Designing a minibinder against a competence protein

A tryptophan sits in a loop of our target, a competence protein from Caldibacillus debilis, and the starting minibinder rests a phenylalanine against it. Structures and outcomes here all come from computer prediction, so real binding may differ.

Target sequence: MDYAVSKDVTKDNGYHIRTKTYDIKPWAFEKNFSVVFDEDGIFLVEKKPIRLIEEACIIYGSSLSGRRTAVIEQFDYPFKTPIPISPEKYIFAYPSASITSPECEWFFANNILHIANNTNAYGSVVTFRNGTKITSATPPHLLKKQLERTALCMIMLVMNNRMEYQRLFSKLFEIAQ

Starting binder sequence: MKKIELKAFFYHSKSGDVLIILETENGGPDVFAEKVKPGSNEQVVKVIENVIKELREEGYSDEAIKELEKIKKEFEK

Predicted structure:
């Protein structure tokens, strides 16, 4: 039997991906809906996850196809390609699976602090910048690999526009300790 | 005693998706987005029991636990 109780989930078809966006999951109860986890709350949006990504690319001055092609050519990531929605605003998203999978989630690398094994169920616990924890059925090694690929995209694209590659690389080495 | 509130509980039987949203006084929501065998009430009960166990181990107030126990009973019928 289906079950639903909610006190505080906002329907907002005007939601746009922004620097505070954490995670987008497909919403199983209604066709063409997403549930969006954001620093400010949880939003139910009448758009498929990929449509939210596509619209975000347009809002930030590009297209999904253009962003995807650039990543493939520069990094050779043709499958589950990370999407640099806005290098200027540091908005970088990655899919958990094939973008055609009905179970594909989107994670916003710019807001992730940590990915760990979920000890109570199969999958991962993802900790975001504000301490929010969101579980996922995707195994942690897959989410971590996608995060690493996306982090490389962030470093290389931001470096080309702003700072010496050597200086940023040294700073990342210090942070990793 | 630390306070926690149950904000939402969703279960979609065809997909096996369970979504449990909790809000703490000190942070943003804690979200349990779990996958069970489609239509398996037994697995939904186990998800709820694991969340309740975690809340008790962390010393959270009983309000969210009582709501989760009530929901658990619906799947035990």
């Amino acid at each position: 039997m289906d079950y639903a109780v909610s006190k505080d989930v906002t329907k907002d078809n005007g939601y746009h991906i922004r620097t505070k966006t954490y995670d987008i999951k497909p919403w199983a109860f209604e066709k063409n809906f997403s549930v969006v986890f954001d620093e400010d709350g949880i939003f139910l949006v009448e758009k498929k996850p990929i449509r939210l990504i596509e619209e975000a690319c347009i809002i930030y001055g590009s297209s999904l196809s253009g962003r995807r092609t650039a990543v493939i050519e520069q990094f050779d990531y043709p499958f589950k390609t990370p999407i640099p929605i806005s290098p200027e605003k540091y908005i970088f998203a990655y899919p958990s699976a094939s973008i055609t999978s009905p179970e594909c989630e989107w994670f916003f690398a710019n807001n992730i602090l940590h990915i760990a094994n979920n000890t109570n169920a199969y999958g991962s616990v993802v900790t975001f910048r504000n301490g929010t924890k969101i579980t996922s059925a995707t195994p942690p090694h897959l989410l971590k690999k996608q995060l690493e690929r996306t982090a490389l995209c962030m470093i290389m694209l931001v470096m080309n526009n702003r700072m010496e590659y050597q200086r940023l690389f040294s700073k990342l080495f210090e942070i990793a300790q | 005693m630390k306070k926690i509130e149950l904000k939402a509980f969703f279960y979609h039987s065809k997909s096996g998706d369970v979504l449990i949203i909790l809000e703490t006084e000190n942070g943003g929501p804690d979200v349990f987005a779990e996958k069970v065998k489609p239509g398996s009430n037994e697995q939904v009960v186990k998800v709820i029991e694991n969340v309740i166990k975690e809340l008790r181990e962390e010393g959270y107030s009983d309000e969210a636990i009582k709501e989760l126990e009530k929901i658990k009973k619906e799947f035990e019928k």

The 77-residue binder has three strands and two helices. Its first strand pairs with the target's backbone from Tyr3 to Lys7, placing binder Phe10 against that tryptophan, Trp27. Its third strand pairs with target Lys133 and Thr135. Each step edits the binder and is compared with the baseline, the best design so far.

1. Problem: What does Ala8Glu do in the first strand? Solution: Predicted affinity falls sharply. Ala8 lies against target Ser6, whereas the glutamate variant cannot be placed on the target with confidence. A longer, charged side chain may fit poorly beside the paired strands, though no contacts are available to check. We keep the starting design.

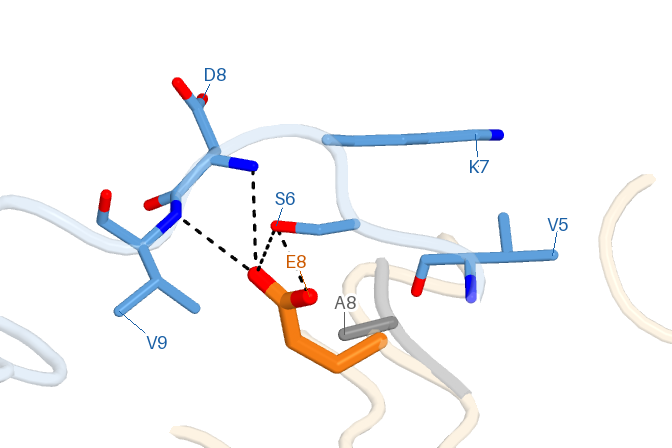
Ala8Glu near target Ser6 and Asp8, with the old side chain gray, the new one orange and target residues blue. Each close-up shows one of several predicted models, with close polar atoms joined by dashes; a bond that most other predictions lack is treated as absent in the text.

2. Problem: What if Ala8Glu comes with Glu23Arg in the second strand? Solution: The calculation disfavors the pair. Ala8 touches target Ser6, while Glu23 has no consistent partner. The loss is smaller than with Ala8Glu alone, so the arginine may compensate in part, but the modelled complex is too uncertain to show how. Neither edit is kept.

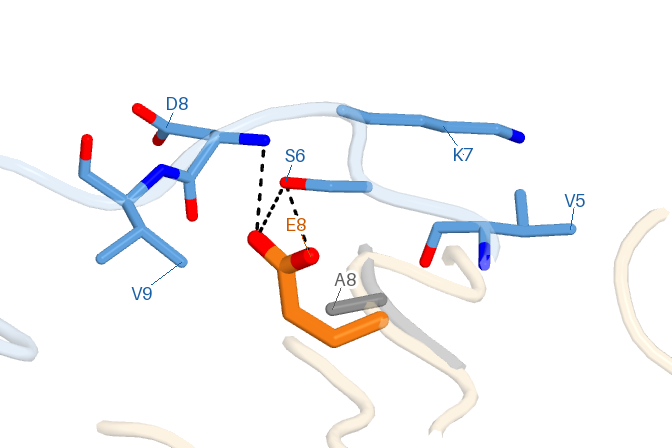
Ala8Glu beside the target stretch from Val5 to Val9.

3. Problem: How does Glu23Asp fare together with Ala33Thr? Solution: These edits are expected to reduce affinity. In the third strand, Ala33 rests on target Lys25 and hydrogen-bonds through its backbone to target Thr135; Glu23 makes no lasting contact. A branched threonine might crowd the site, but the variant has no reliable placement and we cannot separate the edits. The baseline stands.

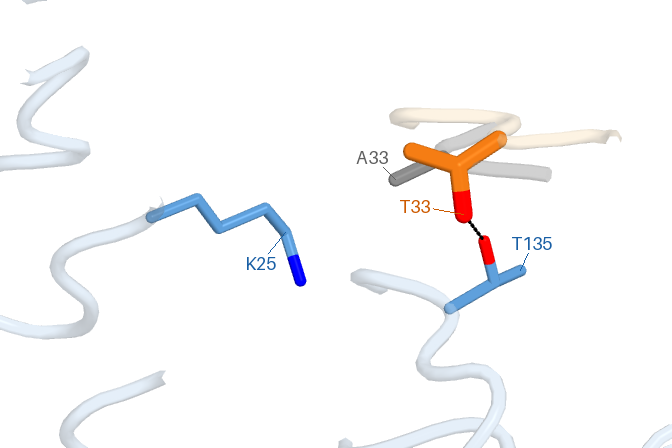
Ala33Thr with target Lys25 and Thr135.

4. Problem: What follows from Ala8Lys with Asp30Ser? Solution: Predicted affinity drops steeply. Ala8 sits on target Ser6, and third-strand Asp30 only grazes target Gly131 and Lys133. Again, no trustworthy binding arrangement emerges. Since lysine and glutamate carry opposite charges, size may be the shared difficulty at position 8, although Asp30Ser could contribute. Both edits are dropped.

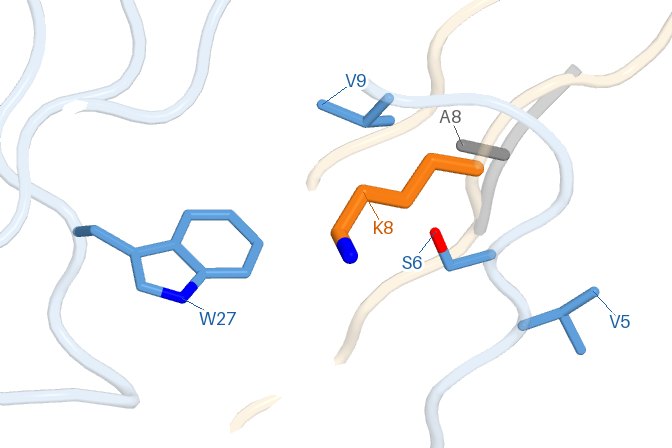
Ala8Lys with target Val5, Ser6, Val9 and Trp27.

5. Problem: What happens with Asp17Glu and Pro29Leu, in the second and third strands? Solution: The calculation strongly favors them. Asp17 hardly reaches target Ala28, but the longer Glu17 rests against it. Pro29 only brushes target Ile42, Thr132 and Lys133; Leu29 packs against Ile42 and Thr132 and forms backbone hydrogen bonds with Thr132 and Lys133. Elsewhere, binder Lys7 gains contact with target Asp8, and binder Ile21 with target Phe37. Proline lacks a backbone NH, so replacing it plausibly improves strand pairing, though neither edit is tested alone. Both enter the baseline.

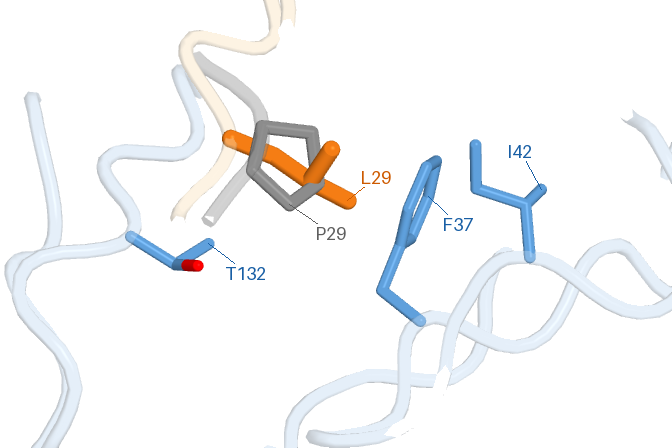
Pro29Leu with target Phe37, Ile42 and Thr132.

6. Problem: Where do Ile21Asn and Lys35Ala take the design? Solution: They are expected to reduce affinity greatly. Second-strand Ile21 nestles against target Phe37 and Ile42, and third-strand Lys35 forms a salt bridge with target Glu103. Asparagine is a polar substitute at a hydrophobic patch, and alanine cannot pair with an acid. Either could explain the loss, and the variant's position on the target is uncertain. We retain the baseline.

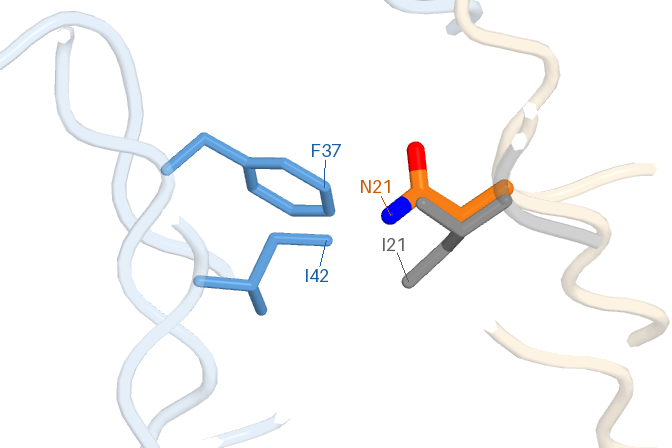
Ile21Asn with target Phe37 and Ile42.

7. Problem: How does Ala8Glu behave on the current baseline? Solution: Predicted affinity falls. Where alanine simply touches target Ser6, glutamate hydrogen-bonds to it and to the backbone of target Lys7, Asp8 and Val9, also packing against Ser6, Asp8 and Val9. These added contacts do not explain the decline. Perhaps confining a large, charged group costs more than its hydrogen bonds repay. Alanine stays.

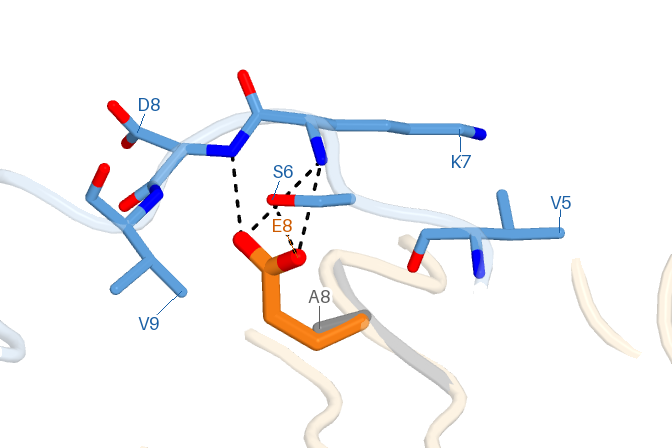
Ala8Glu among target Ser6, Lys7, Asp8 and Val9.

8. Problem: What is the effect of His12Asp in the first strand? Solution: It is heavily disfavored by the calculation. His12 lies against target Ala28 and Phe29; aspartate keeps Ala28, loses Phe29 and brings its negative charge near target Asp2. Binder Phe10 also loses Phe29, and binder Glu34 loses its hydrogen bond to target Asn118. Binder Glu17 shifts from target Ala28 to Trp27, while binder Leu19 gains target Val35. Repulsion and lost aromatic packing are likely causes, and His12 remains.

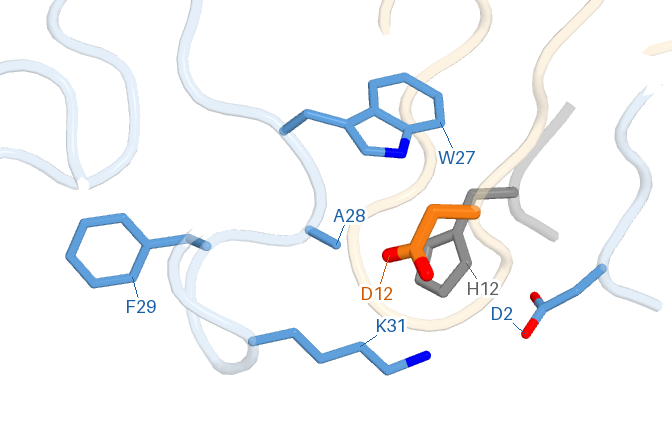
His12Asp with target Asp2, Trp27, Ala28 and Phe29.

9. Problem: What about combining Ala8Glu with Ala33Ser? Solution: Predicted affinity falls a long way. Glu8 again goes beyond alanine's contact with target Ser6, hydrogen-bonding to it and to the target backbone from Lys7 to Val9. Ser33 preserves alanine's contacts with target Lys25 and Thr135. The larger loss than in step 7 suggests that serine adds a penalty, which its contacts leave unexplained. Both alanines are retained.

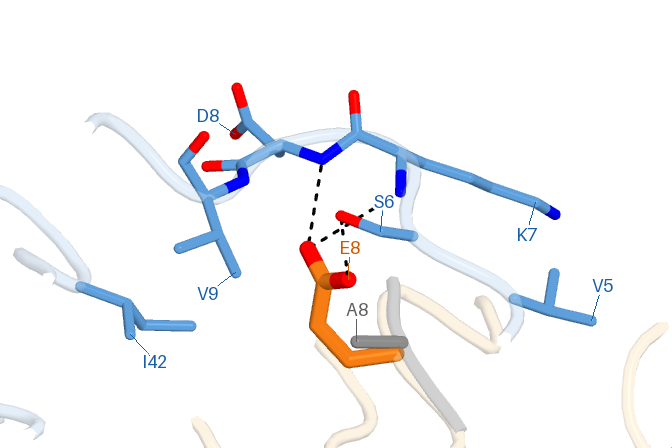
Ala8Glu with target Val5 through Val9 and Ile42.

10. Problem: What does Tyr11Phe change in the first strand? Solution: Predicted affinity is essentially unchanged. Both rings lie against target Met1, and both backbones pair with target Tyr3, so the hydroxyl appears dispensable. Binder Ser13 loses a hydrogen bond to target Asp2 at no evident cost. The baseline keeps tyrosine.

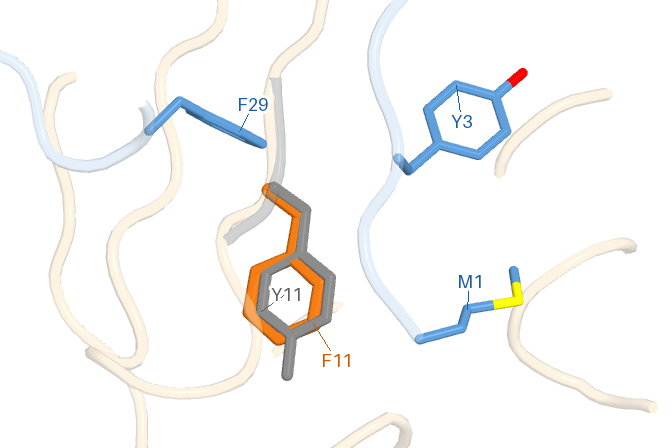
Tyr11Phe with target Met1, Tyr3 and Phe29.

11. Problem: How does the design respond to Gly28Ala in the third strand? Solution: The edit is expected to enhance affinity. Glycine scarcely meets target Asn130 and Thr132, whereas alanine settles against Asn130 and Gly131. Its methyl group probably fills a little space and may also steady a flexible backbone. Ala28 joins the baseline.

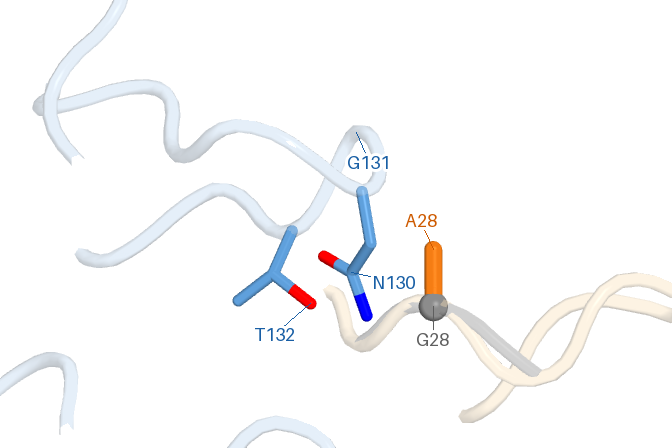
Gly28Ala with target Asn130, Gly131 and Thr132.

12. Problem: What comes of Asp30Phe with Phe32Tyr, along the same strand? Solution: Predicted affinity rises. Asp30 makes only glancing contact with target Lys133, but Phe30 packs against it, plausibly because a ring suits lysine's long hydrocarbon stem. Position 32 just skims target Thr135 before and after. The contacts point toward Phe30, yet no variant isolates its effect. Both edits carry forward.

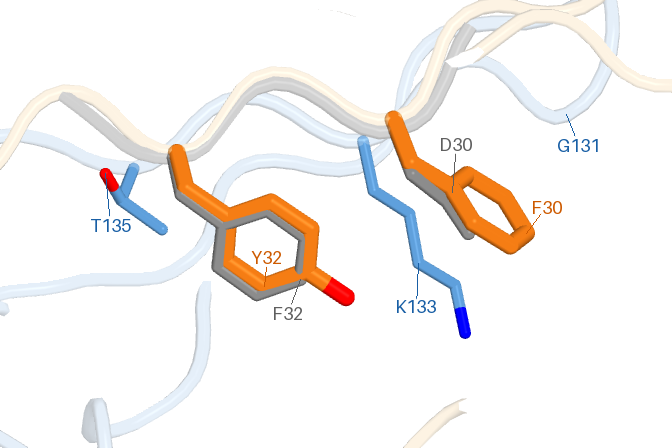
Asp30Phe and Phe32Tyr with target Gly131, Lys133 and Thr135.

13. Problem: What does Glu34Gln do, farther along the third strand? Solution: The calculation is indifferent to it. Glutamate hydrogen-bonds to target Asn118 and Thr135; glutamine gives up those bonds and leans on target Ala121. The new packing may offset the loss, or the bonds may be worth little in competition with water. Glu34 stays.

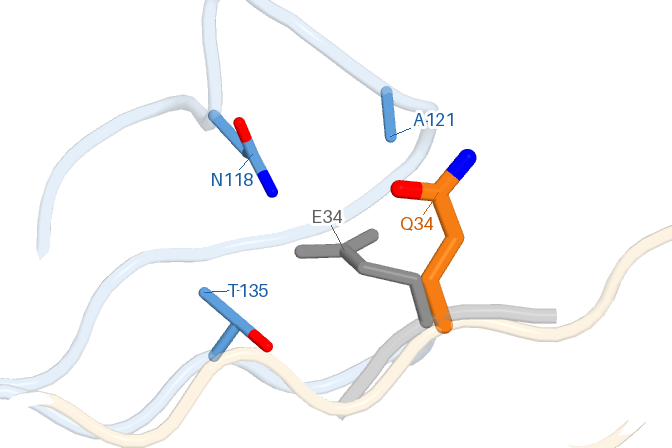
Glu34Gln with target Asn118, Ala121 and Thr135.

14. Problem: What is the result of Ser13Tyr, in the loop after the first strand? Solution: Predicted affinity holds about level. Both residues touch target Met1 and bond through their backbone to target Asp2. Tyrosine exchanges serine's side-chain hydrogen bond with Asp2 for packing against it, apparently an even trade. We keep serine.

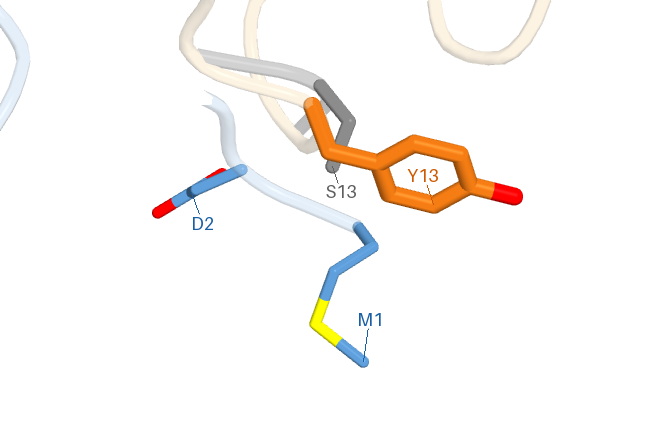
Ser13Tyr with target Met1 and Asp2.

15. Problem: How does Ala8Phe fare? Solution: It is strongly disfavored by the calculation. The ring extends alanine's contact with target Ser6 to Val9 and Trp27, but binder Phe10 loses Ser6 and binder Leu19 loses target Phe37. The added bulk seems to disturb neighboring packing. With glutamate and lysine variants also faring poorly, limited room is the simplest common explanation. Ala8 remains.

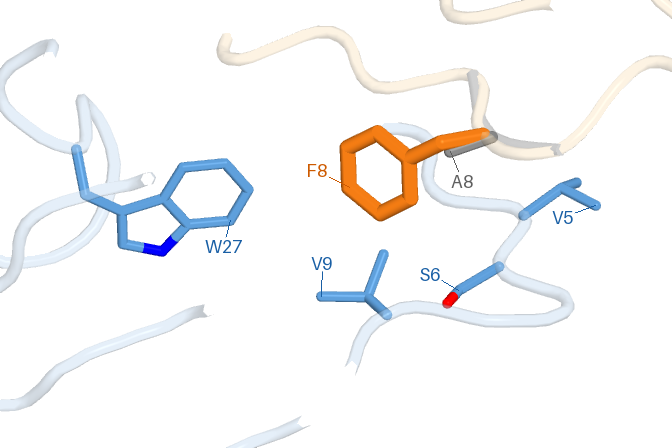
Ala8Phe with target Val5, Ser6, Val9 and Trp27.

The best design overall is the baseline from step 12, carrying Asp17Glu, Gly28Ala, Pro29Leu, Asp30Phe and Phe32Tyr. Its interface is modelled with confidence, and its predicted affinity is far above that of the start.

Final binder sequence: MKKIELKAFFYHSKSGEVLIILETENGALFVYAEKVKPGSNEQVVKVIENVIKELREEGYSDEAIKELEKIKKEFEK

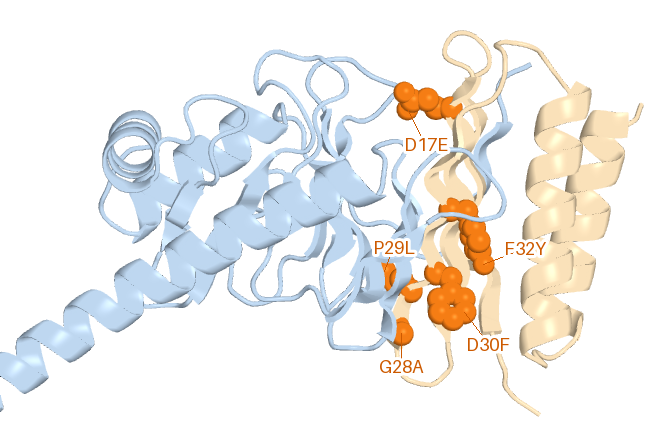
The whole final complex, with the target pale blue, the binder pale orange and side chains that differ from the start as orange spheres.

What, then, does this target want? The predictions favor a binder that pairs backbones with it along both Tyr3 to Lys7 and Lys133 to Thr135, with hydrophobic side chains in between. In the first strand, they favor a small alanine at 8, histidine over aspartate at 12, and either tyrosine or phenylalanine at 11. Binder Phe10 against target Trp27 and Phe29, and binder Leu19, Ile21 and Val31 around target Phe37, supply much of the modelled packing, though none is tested singly.

In the third strand, the predictions favor alanine over glycine at 28 and, with less certainty, alanine at 33. Leucine at 29 and phenylalanine at 30 belong to favored pairs, with Glu17 and Tyr32 respectively. Positions 13 and 34 tolerate the substitutions tried. The calculations argue against bulky or charged residues at 8, a negative charge at 12 near target Asp2, and giving up both the hydrophobic Ile21 and the salt bridge from binder Lys35 to target Glu103.